The starting design is a nanobody set against a PhzF family phenazine biosynthesis protein from Betaproteobacteria. All structures and outcomes here come from computational prediction, and none has been tested by experiment.

Target: MWIVAQLNDAASVLDLRPDFARLADLERRLGVTGLTVFGAREHGDDAAIEVRTFAPSCGVEEDPVCGSGNGSVAAFQWRRGLLPPGGTEYVAAQGRCVGRDGRVKISVDTNGTVSVGGSCVTSVEGSLTL

Starting nanobody: QVQLQESGGGLVMTGGSLRLSCAVSGRIENILLVAWFRQAPGKEREFVSGMNWFDGSTYSADSVKDRFTISRDKTKNTVYLQMNSLKPEDTAVYYCAALAIDRDGNNNIVFFEMYWGQGTQVTVSS

The predicted pose of the binder on its target:
Amino acid sequence: MWIVAQLNDAASVLDLRPDFARLADLERRLGVTGLTVFGAREHGDDAAIEVRTFAPSCGVEEDPVCGSGNGSVAAFQWRRGLLPPGGTEYVAAQGRCVGRDGRVKISVDTNGTVSVGGSCVTSVEGSLTL
Amino acid sequence: QVQLQESGGGLVMTGGSLRLSCAVSGRIENILLVAWFRQAPGKEREFVSGMNWFDGSTYSADSVKDRFTISRDKTKNTVYLQMNSLKPEDTAVYYCAALAIDRDGNNNIVFFEMYWGQGTQVTVSS
């Protein structure tokens, strides 16, 4: 299970400096896999959102590109009505803070079924969002 | 930021049932997850049951998953812990907790924080 948090914007995501020891303790105490945060990028950018994924309790302080984390963000956006109801495709940027320039293609169909980078993450059957 | 107030603790016989309540107030829009913890005398505080705030999905510790159920009333912003088939080892102070986004005065994310209630005593007698 992922905890998902929407931040104000991409800058807020990139400026976040987690205390990984504290976050790992929190993840263990709550029995969750980790935390994925996202925020909107500027209109016209090559990616719609900026994403960062933290799972220090699992030995990965920050995952440069996390398929299940991005799937959870898409499910969060769908359930919050943040996506067009007719389905959509968009790109998430991830990994800049760990020296990567990742781009992840996300598709959400009219039923809320999520596909991440050619992988399918069903919001009902796969990883439920936090 | 977020305030939590537990109620419903008390003395109950082995095999009995009890329902704890947690009233949630303050900046509720910042809540990510609400959970119940418990602390028996001389032991560490331990996770009991949690609920993802945005979709209501739940999960519980193996020791209680068949007996305890977390739920909420969306209209009252109240979270419940229904405890059935109680055993003496369930005797503890029960705490409601919330994981929430902590924001500064400019609405910028500062960190993620756990907020805790005062706790309510549950005593299960033989």
């Amino acid at each position: 299970m992922w905890i998902v948090a929407q931040l104000n914007d991409a800058a807020s995501v990139l400026d976040l400096r987690p205390d990984f020891a504290r976050l790992a303790d929190l993840e263990r105490r709550l029995g969750v896999t980790g935390l994925t945060v996202f925020g909107a990028r500027e209109h016209g950018d090559d990616a719609a959102i900026e994403v960062r994924t933290f799972a220090p309790s699992c030995g990965v302080e920050e995952d440069p590109v996390c398929g299940s984390g991005n799937g959870s963000v898409a499910a969060f956006q769908w359930r919050r009505g943040l996506l067009p109801p007719g389905g959509t495709e968009y790109v998430a940027a991830q990994g800049r803070c760990v020296g990567r320039d990742g781009r992840v293609k996300i598709s959400v169909d009219t039923n809320g079924t999520v596909s991440v980078g050619g992988s399918c993450v069903t919001s009902v059957e796969g990883s439920l969002t936090l | 930021q977020v305030q939590l107030q537990e109620s419903g603790g008390g003395l109950v016989m082995t095999g009995g049932s009890l329902r704890l309540s947690c009233a949630v107030s303050g900046r509720i829009e910042n809540i990510l997850l609400v959970a119940w913890f418990r602390q028996a005398p001389g032991k560490e505080r331990e996770f009991v049951s949690g609920m993802n705030w945005f979709d209501g999905s739940t999960y519980s510790a193996d020791s209680v998953k068949d007996r305890f159920t977390i739920s909420r009333d969306k209209t009252k912003n109240t979270v419940y812990l229904q405890m059935n088939s109680l055993k003496p080892e369930d005797t503890a102070v029960y705490y409601c907790a919330a994981l929430a986004i902590d924001r500064d005065g400019n609405n910028n994310i500062v960190f993620f924080e756990m907020y805790w209630g005062q706790g309510t005593q549950v005593t299960v007698s033989s």

Residues are numbered sequentially along each chain, not by an antibody scheme. The nanobody's Leu33, Phe37, Tyr59, Leu99 and Met114 gather around a target helix bearing Leu26, Arg29 and Leu30. Its Leu32 and Ile101 lie on the target's first strand, while CDR2 spans target Met1, Phe76 and Arg79. Every mutation is in the nanobody, and each mutant is compared with the parent sequence, the best design so far.

## Mutant 1

Leu33 packs against target Leu30, Asp55 against Arg79, and Phe112 against Leu16 and Leu35. What do Leu33Asn, Asp55Glu and Phe112Ile do together?

Result: Predicted affinity falls sharply, and no reliable pose emerges. Weakening two hydrophobic contacts may be responsible, but the mutations cannot be judged separately.

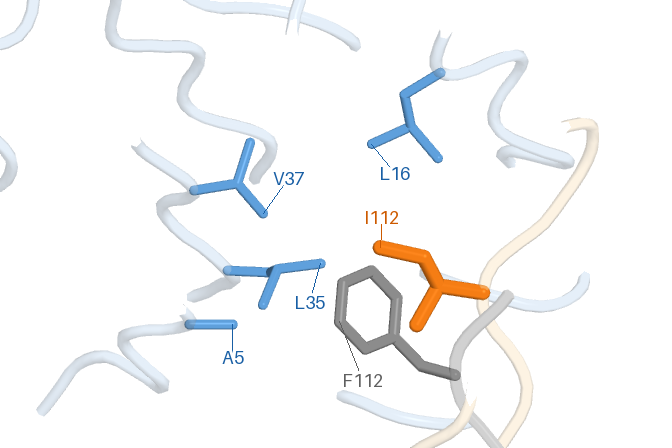
Phe112Ile near target Leu16 and Leu35, with the old side chain gray, the new one orange and target residues blue. Each close-up shows one of several predicted models, with close polar atoms joined by dashes; the description keeps to bonds found in a majority of the models.

## Mutant 2

Val110, in CDR3, makes no consistent contact with the target. How does Val110Phe fare?

Result: The modelled interaction gets much weaker, with no trustworthy placement. The contacts offer no explanation, though a ring may be hard to fit beside the nanobody's Phe111 and Phe112.

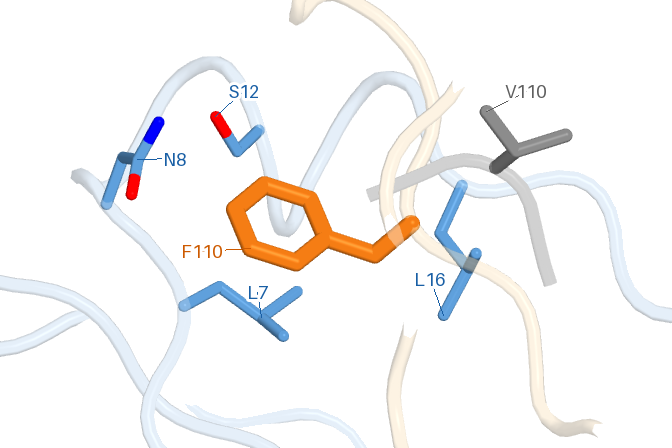
Val110Phe laid onto the parent's pose, near target Leu7, Asn8 and Leu16.

## Mutant 3

Met114 rests on target Leu26 and Leu30. What follows from Met114Glu?

Result: Predicted affinity decreases, and the pose becomes uncertain. In this setting, a carboxylate is probably a poor substitute for methionine against two leucines.

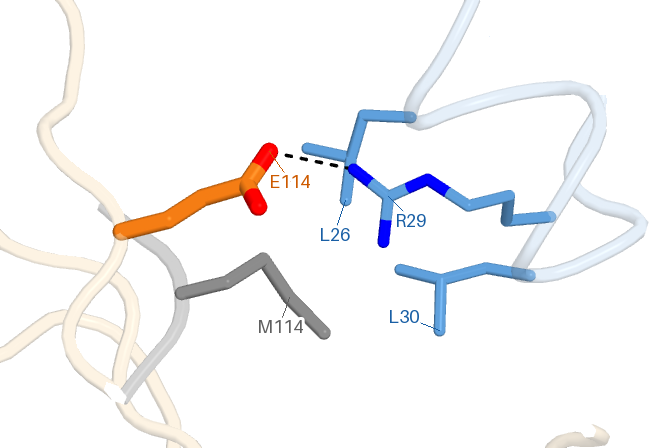
Met114Glu beside target Leu26, Arg29 and Leu30.

## Mutant 4

Leu99 also lies against target Leu26 and Leu30. What is the effect of Leu99Asp?

Result: This mutant is predicted to bind far more weakly and has no dependable pose. Aspartate likely gives up hydrophobic packing while placing a charge where it is poorly solvated.

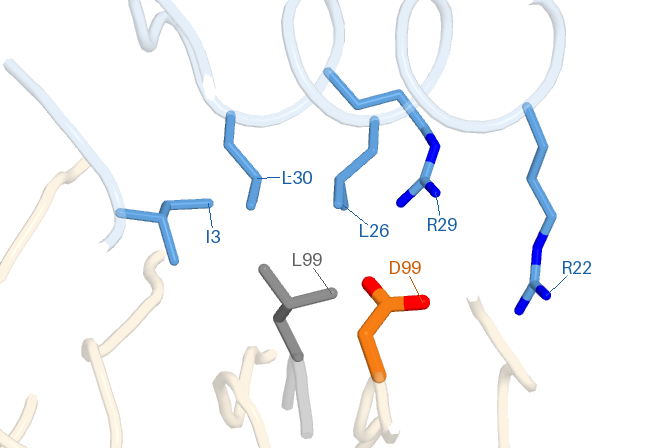
Leu99Asp with target Ile3, Leu26 and Leu30.

## Mutant 5

Phe111 contacts target Pro18, Asp19 and Arg22. How does Phe111Leu compare?

Result: Predicted affinity rises, and Phe111Leu is carried forward. Leu111 keeps only the Arg22 contact, while the nanobody's Ile109 gains one with target Leu16. The smaller side chain may let CDR3 settle more comfortably.

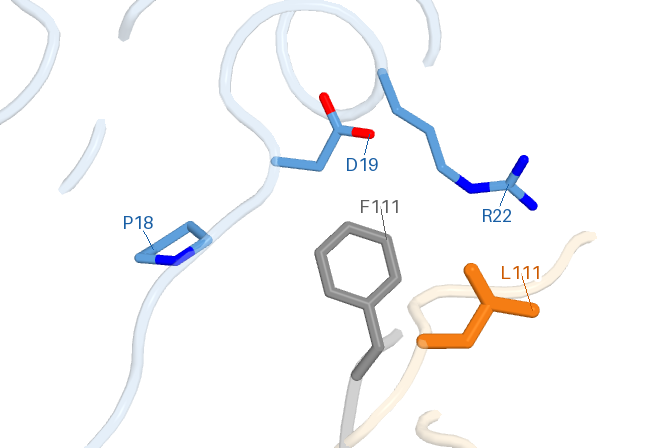
Phe111Leu beside target Pro18, Asp19 and Arg22.

## Mutant 6

Asn52, in CDR2, sits against target Met1. What does Asn52Gln change?

Result: The modelled interaction gets stronger, so Asn52Gln joins the parent sequence. Gln52 still meets Met1, and the nanobody's Phe54 now reaches target Arg79, although Tyr59 loses target Gly31. The extra methylene may space CDR2 better without adding charge.

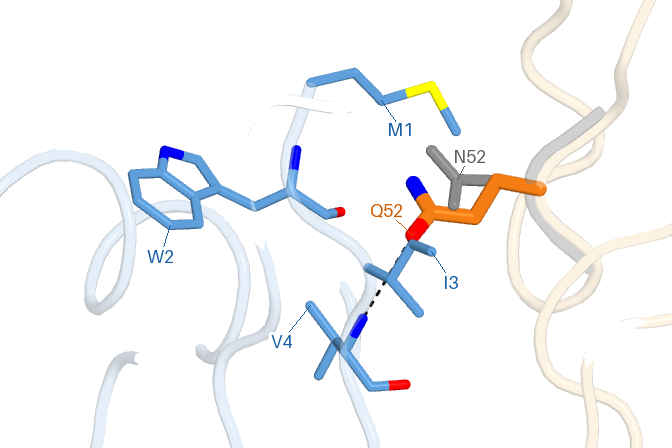
Asn52Gln near target Met1, Trp2 and Ile3.

## Mutant 7

Leu32 covers target Ile3 and Ala5, Gln52 contacts Met1, and Asn107 grazes Asn8. What happens with Leu32Tyr, Gln52Glu and Asn107Glu?

Result: Predicted affinity decreases steeply, and the nanobody cannot be placed with confidence. Tyrosine might crowd the strand, or either new charge might be unwelcome.

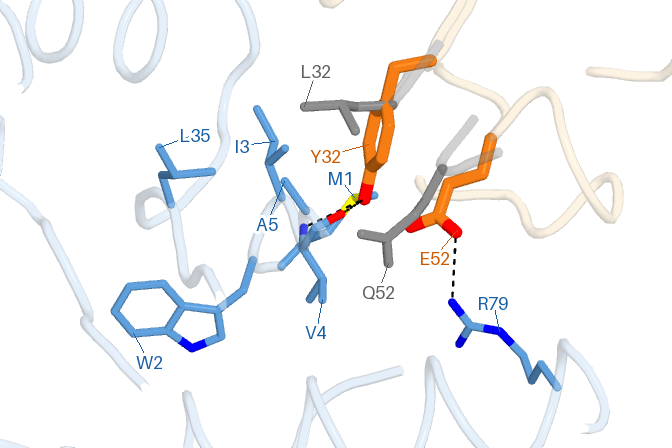
Leu32Tyr and Gln52Glu near target Met1, Ile3 and Ala5.

## Mutant 8

With Leu111 and Gln52 in place, Met114 still packs on target Leu26 and Leu30. What does Met114Glu do in this parent sequence?

Result: Again the mutant is predicted to bind more weakly. This time a pose emerges, in which Glu114 keeps Leu26 and forms a salt bridge with target Arg29. Here the charge pair apparently fails to repay the lost Leu30 contact.

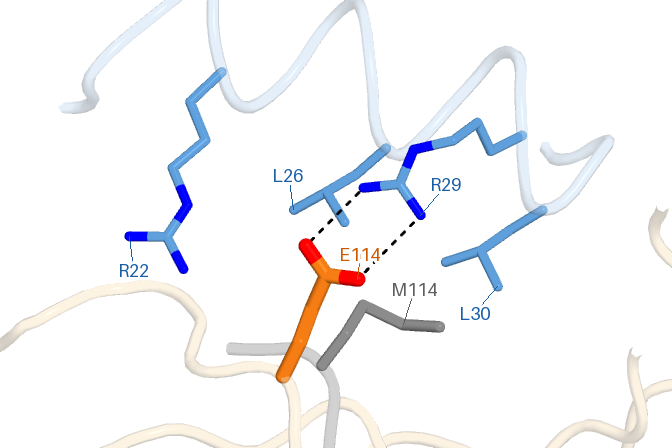
Met114Glu among target Arg22, Leu26, Arg29 and Leu30.

## Mutant 9

Gln52 touches target Met1. Tyr59 packs on Met1, Leu30 and Val32 and hydrogen-bonds to the Leu30 backbone, while Leu99 contacts Ile3, Leu26 and Leu30. How do Gln52Asp, Tyr59Arg and Leu99Gly fare?

Result: The modelled interaction gets far weaker, leaving no reliable pose. Losing the Leu99 side chain and adding two charges near a hydrophobic surface could each contribute.

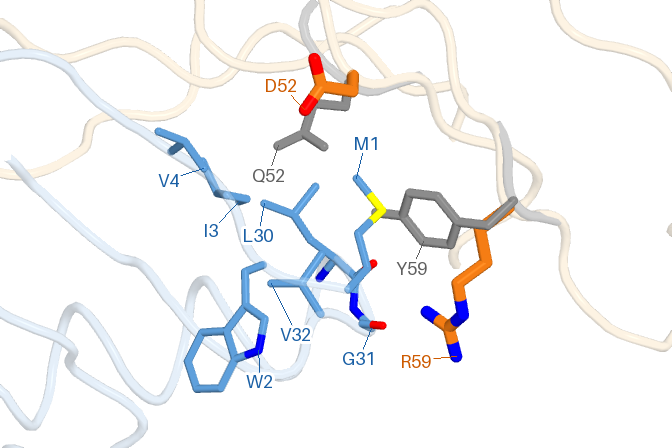
Gln52Asp and Tyr59Arg laid onto the parent's pose, near target Met1, Leu30 and Val32.

## Mutant 10

Ala35 brushes target Leu30, Ile101 lightly touches Ala5 and Gln6, and Met114 rests on Leu26 and Leu30. What comes of Ala35Tyr, Ile101His and Met114Gln?

Result: Predicted affinity falls. Tyr35 packs on Leu30, His101 only skims Gln6, and Gln114 retains just Leu26. The nanobody's Gln52 gains a hydrogen bond to the target's Trp2 backbone, and Phe112 trades target Leu35 for Arg22. The lost hydrophobic contacts may outweigh these gains.

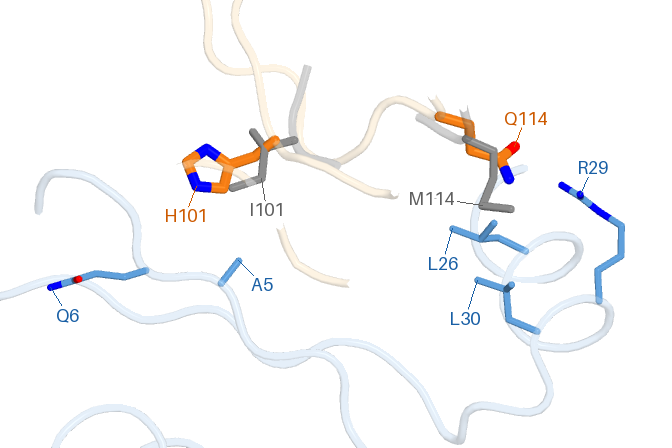
Met114Gln and Ile101His with target Ala5, Gln6, Leu26 and Leu30.

## Mutant 11

Leu33 packs against target Ile3 and Leu30, Gln52 against Met1, and Ile109 against Leu7. What do Leu33Ser, Gln52Arg and Ile109Leu do?

Result: A large decrease in predicted affinity comes with an uncertain pose. As in mutant 1, a polar residue at 33 plausibly leaves hydrophobic surface uncovered, but neither mutant isolates that change.

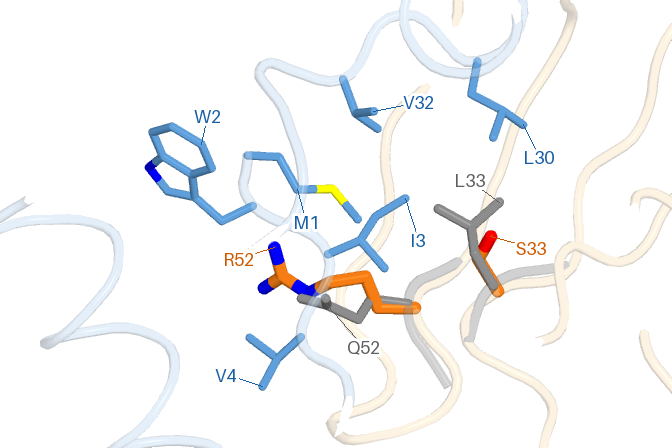
Gln52Arg and Leu33Ser laid onto the parent's pose, near target Met1, Ile3 and Leu30.

## Mutant 12

Val110 has no steady partner, Phe112 contacts target Leu35, and Met114 lies on Leu26 and Leu30. What happens when Val110Phe, Phe112Leu and Met114Glu are combined?

Result: The mutant is predicted to bind more tightly, and all three mutations are kept. Phe110 packs on target Leu23, Leu112 lightly touches Arg22, Leu23, Leu26 and Leu35, and Glu114 forms a salt bridge with Arg29. The nanobody's Leu33 loses target Ile3, Ile109 loses Leu7, and Glu113 loses its salt bridge with Arg22.

Val110Phe and Met114Glu each lowered predicted affinity alone, so context matters. Smaller residues at 111 and 112 may let CDR3 rearrange around the new ring, but no single mutation can take the credit.

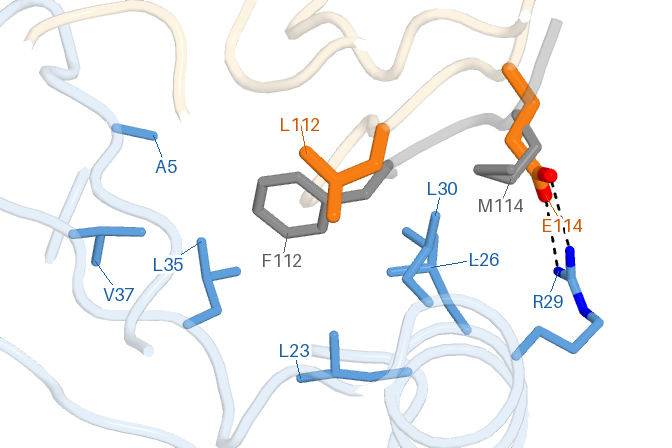
Phe112Leu and Met114Glu with target Leu23, Leu26, Arg29 and Leu35.

## Mutant 13

Val34, in CDR1, has no regular contact with the target. What is the effect of Val34Ile?

Result: Predicted affinity is essentially unchanged, and the parent sequence stays. Ile34 finds no partner either, which probably explains why the added carbon matters little.

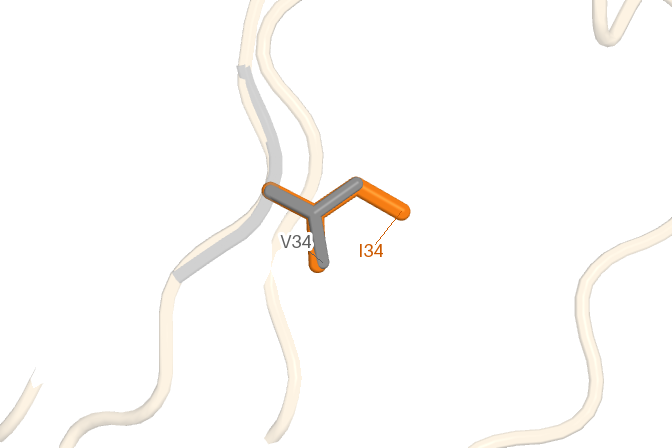
Val34Ile, with no target residue close enough to be drawn.

## Mutant 14

Gln52 continues to pack on target Met1. How does Gln52Thr compare?

Result: The modelled interaction gets weaker. Thr52 keeps Met1 and the nanobody's Leu99 gains target Leu30, but Phe54 loses its packing on target Arg79 and Asp55 its backbone hydrogen bond there. The nanobody's Lys74 also comes near that like-charged arginine. Threonine, like asparagine, may be too short to position CDR2 as glutamine does.

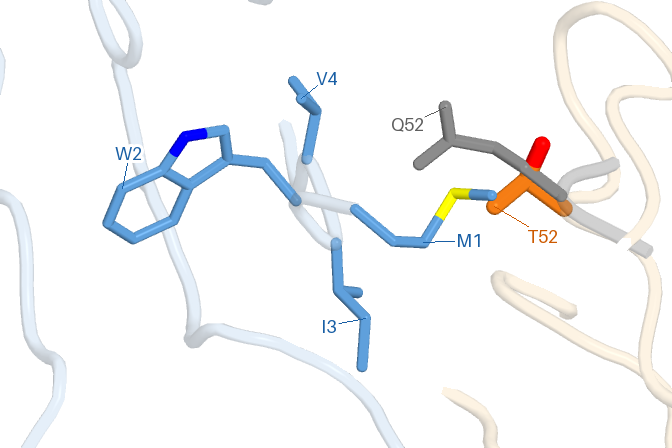
Gln52Thr near target Met1, Trp2 and Ile3.

## Mutant 15

Tyr59 covers target Met1, Leu30, Gly31 and Val32 and hydrogen-bonds to the Leu30 backbone. Ile101 skims Ala5, Gln6 and Leu7, and Glu114 pairs with Arg29. What follows from Tyr59Asp, Ile101Val and Glu114Asp?

Result: Predicted affinity falls a long way, and the nanobody adopts a different pose. Asp59 forms a salt bridge with target Arg79 and hydrogen-bonds to Thr129. Val101 has no steady contact, while Asp114 pairs with Arg29 and touches Leu26. Losing the tyrosine anchor is a plausible cause, though it was not tested alone.

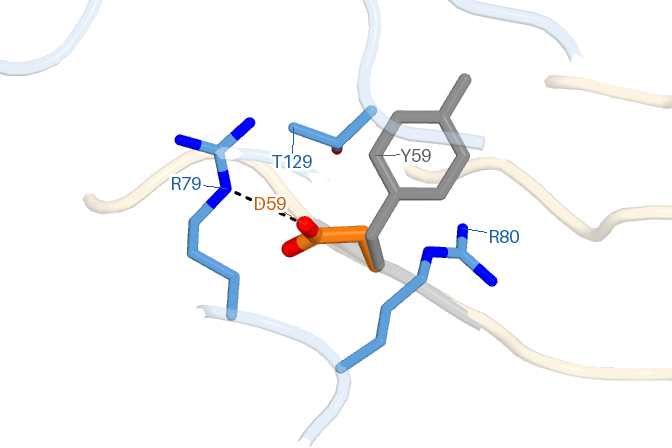
Tyr59Asp near target Arg79, Arg80 and Thr129, with the parent laid onto the new pose.

## Mutant 16

Leu33 grazes target Met1, Leu30 and Val32, Asp55 packs on Arg79 with a backbone hydrogen bond, and Ile109 brushes Arg17. What do Leu33Tyr, Asp55Asn and Ile109Tyr do?

Result: Predicted affinity decreases. Tyr33 packs on Met1, Ile3, Leu30 and Val32 and hydrogen-bonds to the Leu30 backbone, while the nanobody's Tyr59 loses that bond and its Met1 and Leu30 packing. Asn55 hardly touches Arg79. Tyr109 packs on Arg17 and forms a main-chain hydrogen bond with target Asp19, and Leu99 gains Leu30. Tyr33 seems merely to displace Tyr59, while the hold on Arg79 loosens.

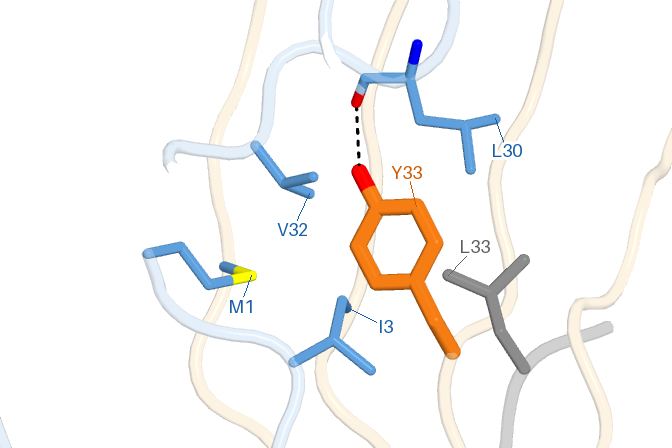
Leu33Tyr with target Met1, Ile3, Leu30 and Val32.

## What the predictions favor

The best design is mutant 12, carrying Asn52Gln, Val110Phe, Phe111Leu, Phe112Leu and Met114Glu. It is predicted to bind far more tightly than the start, with moderate confidence in the interface.

Final nanobody: QVQLQESGGGLVMTGGSLRLSCAVSGRIENILLVAWFRQAPGKEREFVSGMQWFDGSTYSADSVKDRFTISRDKTKNTVYLQMNSLKPEDTAVYYCAALAIDRDGNNNIFLLEEYWGQGTQVTVSS

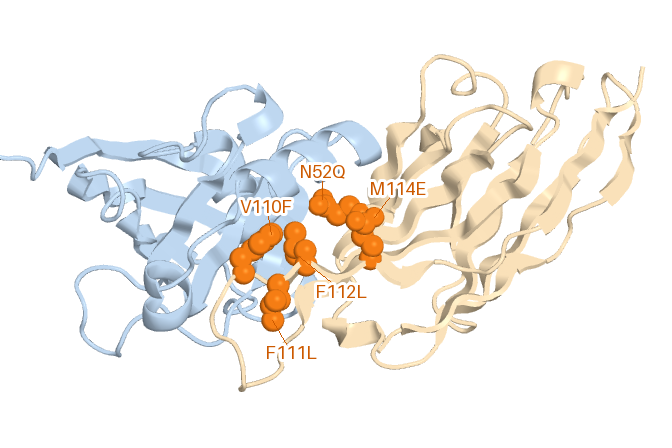
The final complex, with the target pale blue, the nanobody pale orange and side chains that differ from the start as orange spheres.

The predictions favor hydrophobic cover for the target's first strand and the neighboring helix. The nanobody's Leu32 covers Ile3 and Ala5, Leu99 bridges Ile3 and Leu26, and framework Phe37 and Phe47 meet Leu30. Tyr59 supplies both a ring for packing and a hydrogen bond to the Leu30 backbone.

In CDR2, they favor a long, neutral glutamine at 52 against target Met1, an aromatic Phe54 on Val4, Ala75, Phe76 and Arg79, and Asp55 beside Arg79. In CDR3, Arg103 hydrogen-bonds to the target's Gln6 backbone, and leucine is preferred to phenylalanine at 111. Phe110 on target Leu23 and Glu114 at target Arg29 are favored only as a set with Leu112.

The clearest changes to avoid are aspartate at 99, threonine at 52, and Phe110 or Glu114 introduced alone. Combined mutants also caution, less firmly, against charges at 52 or 59, small polar residues at 33, and tyrosine at 32 or 33.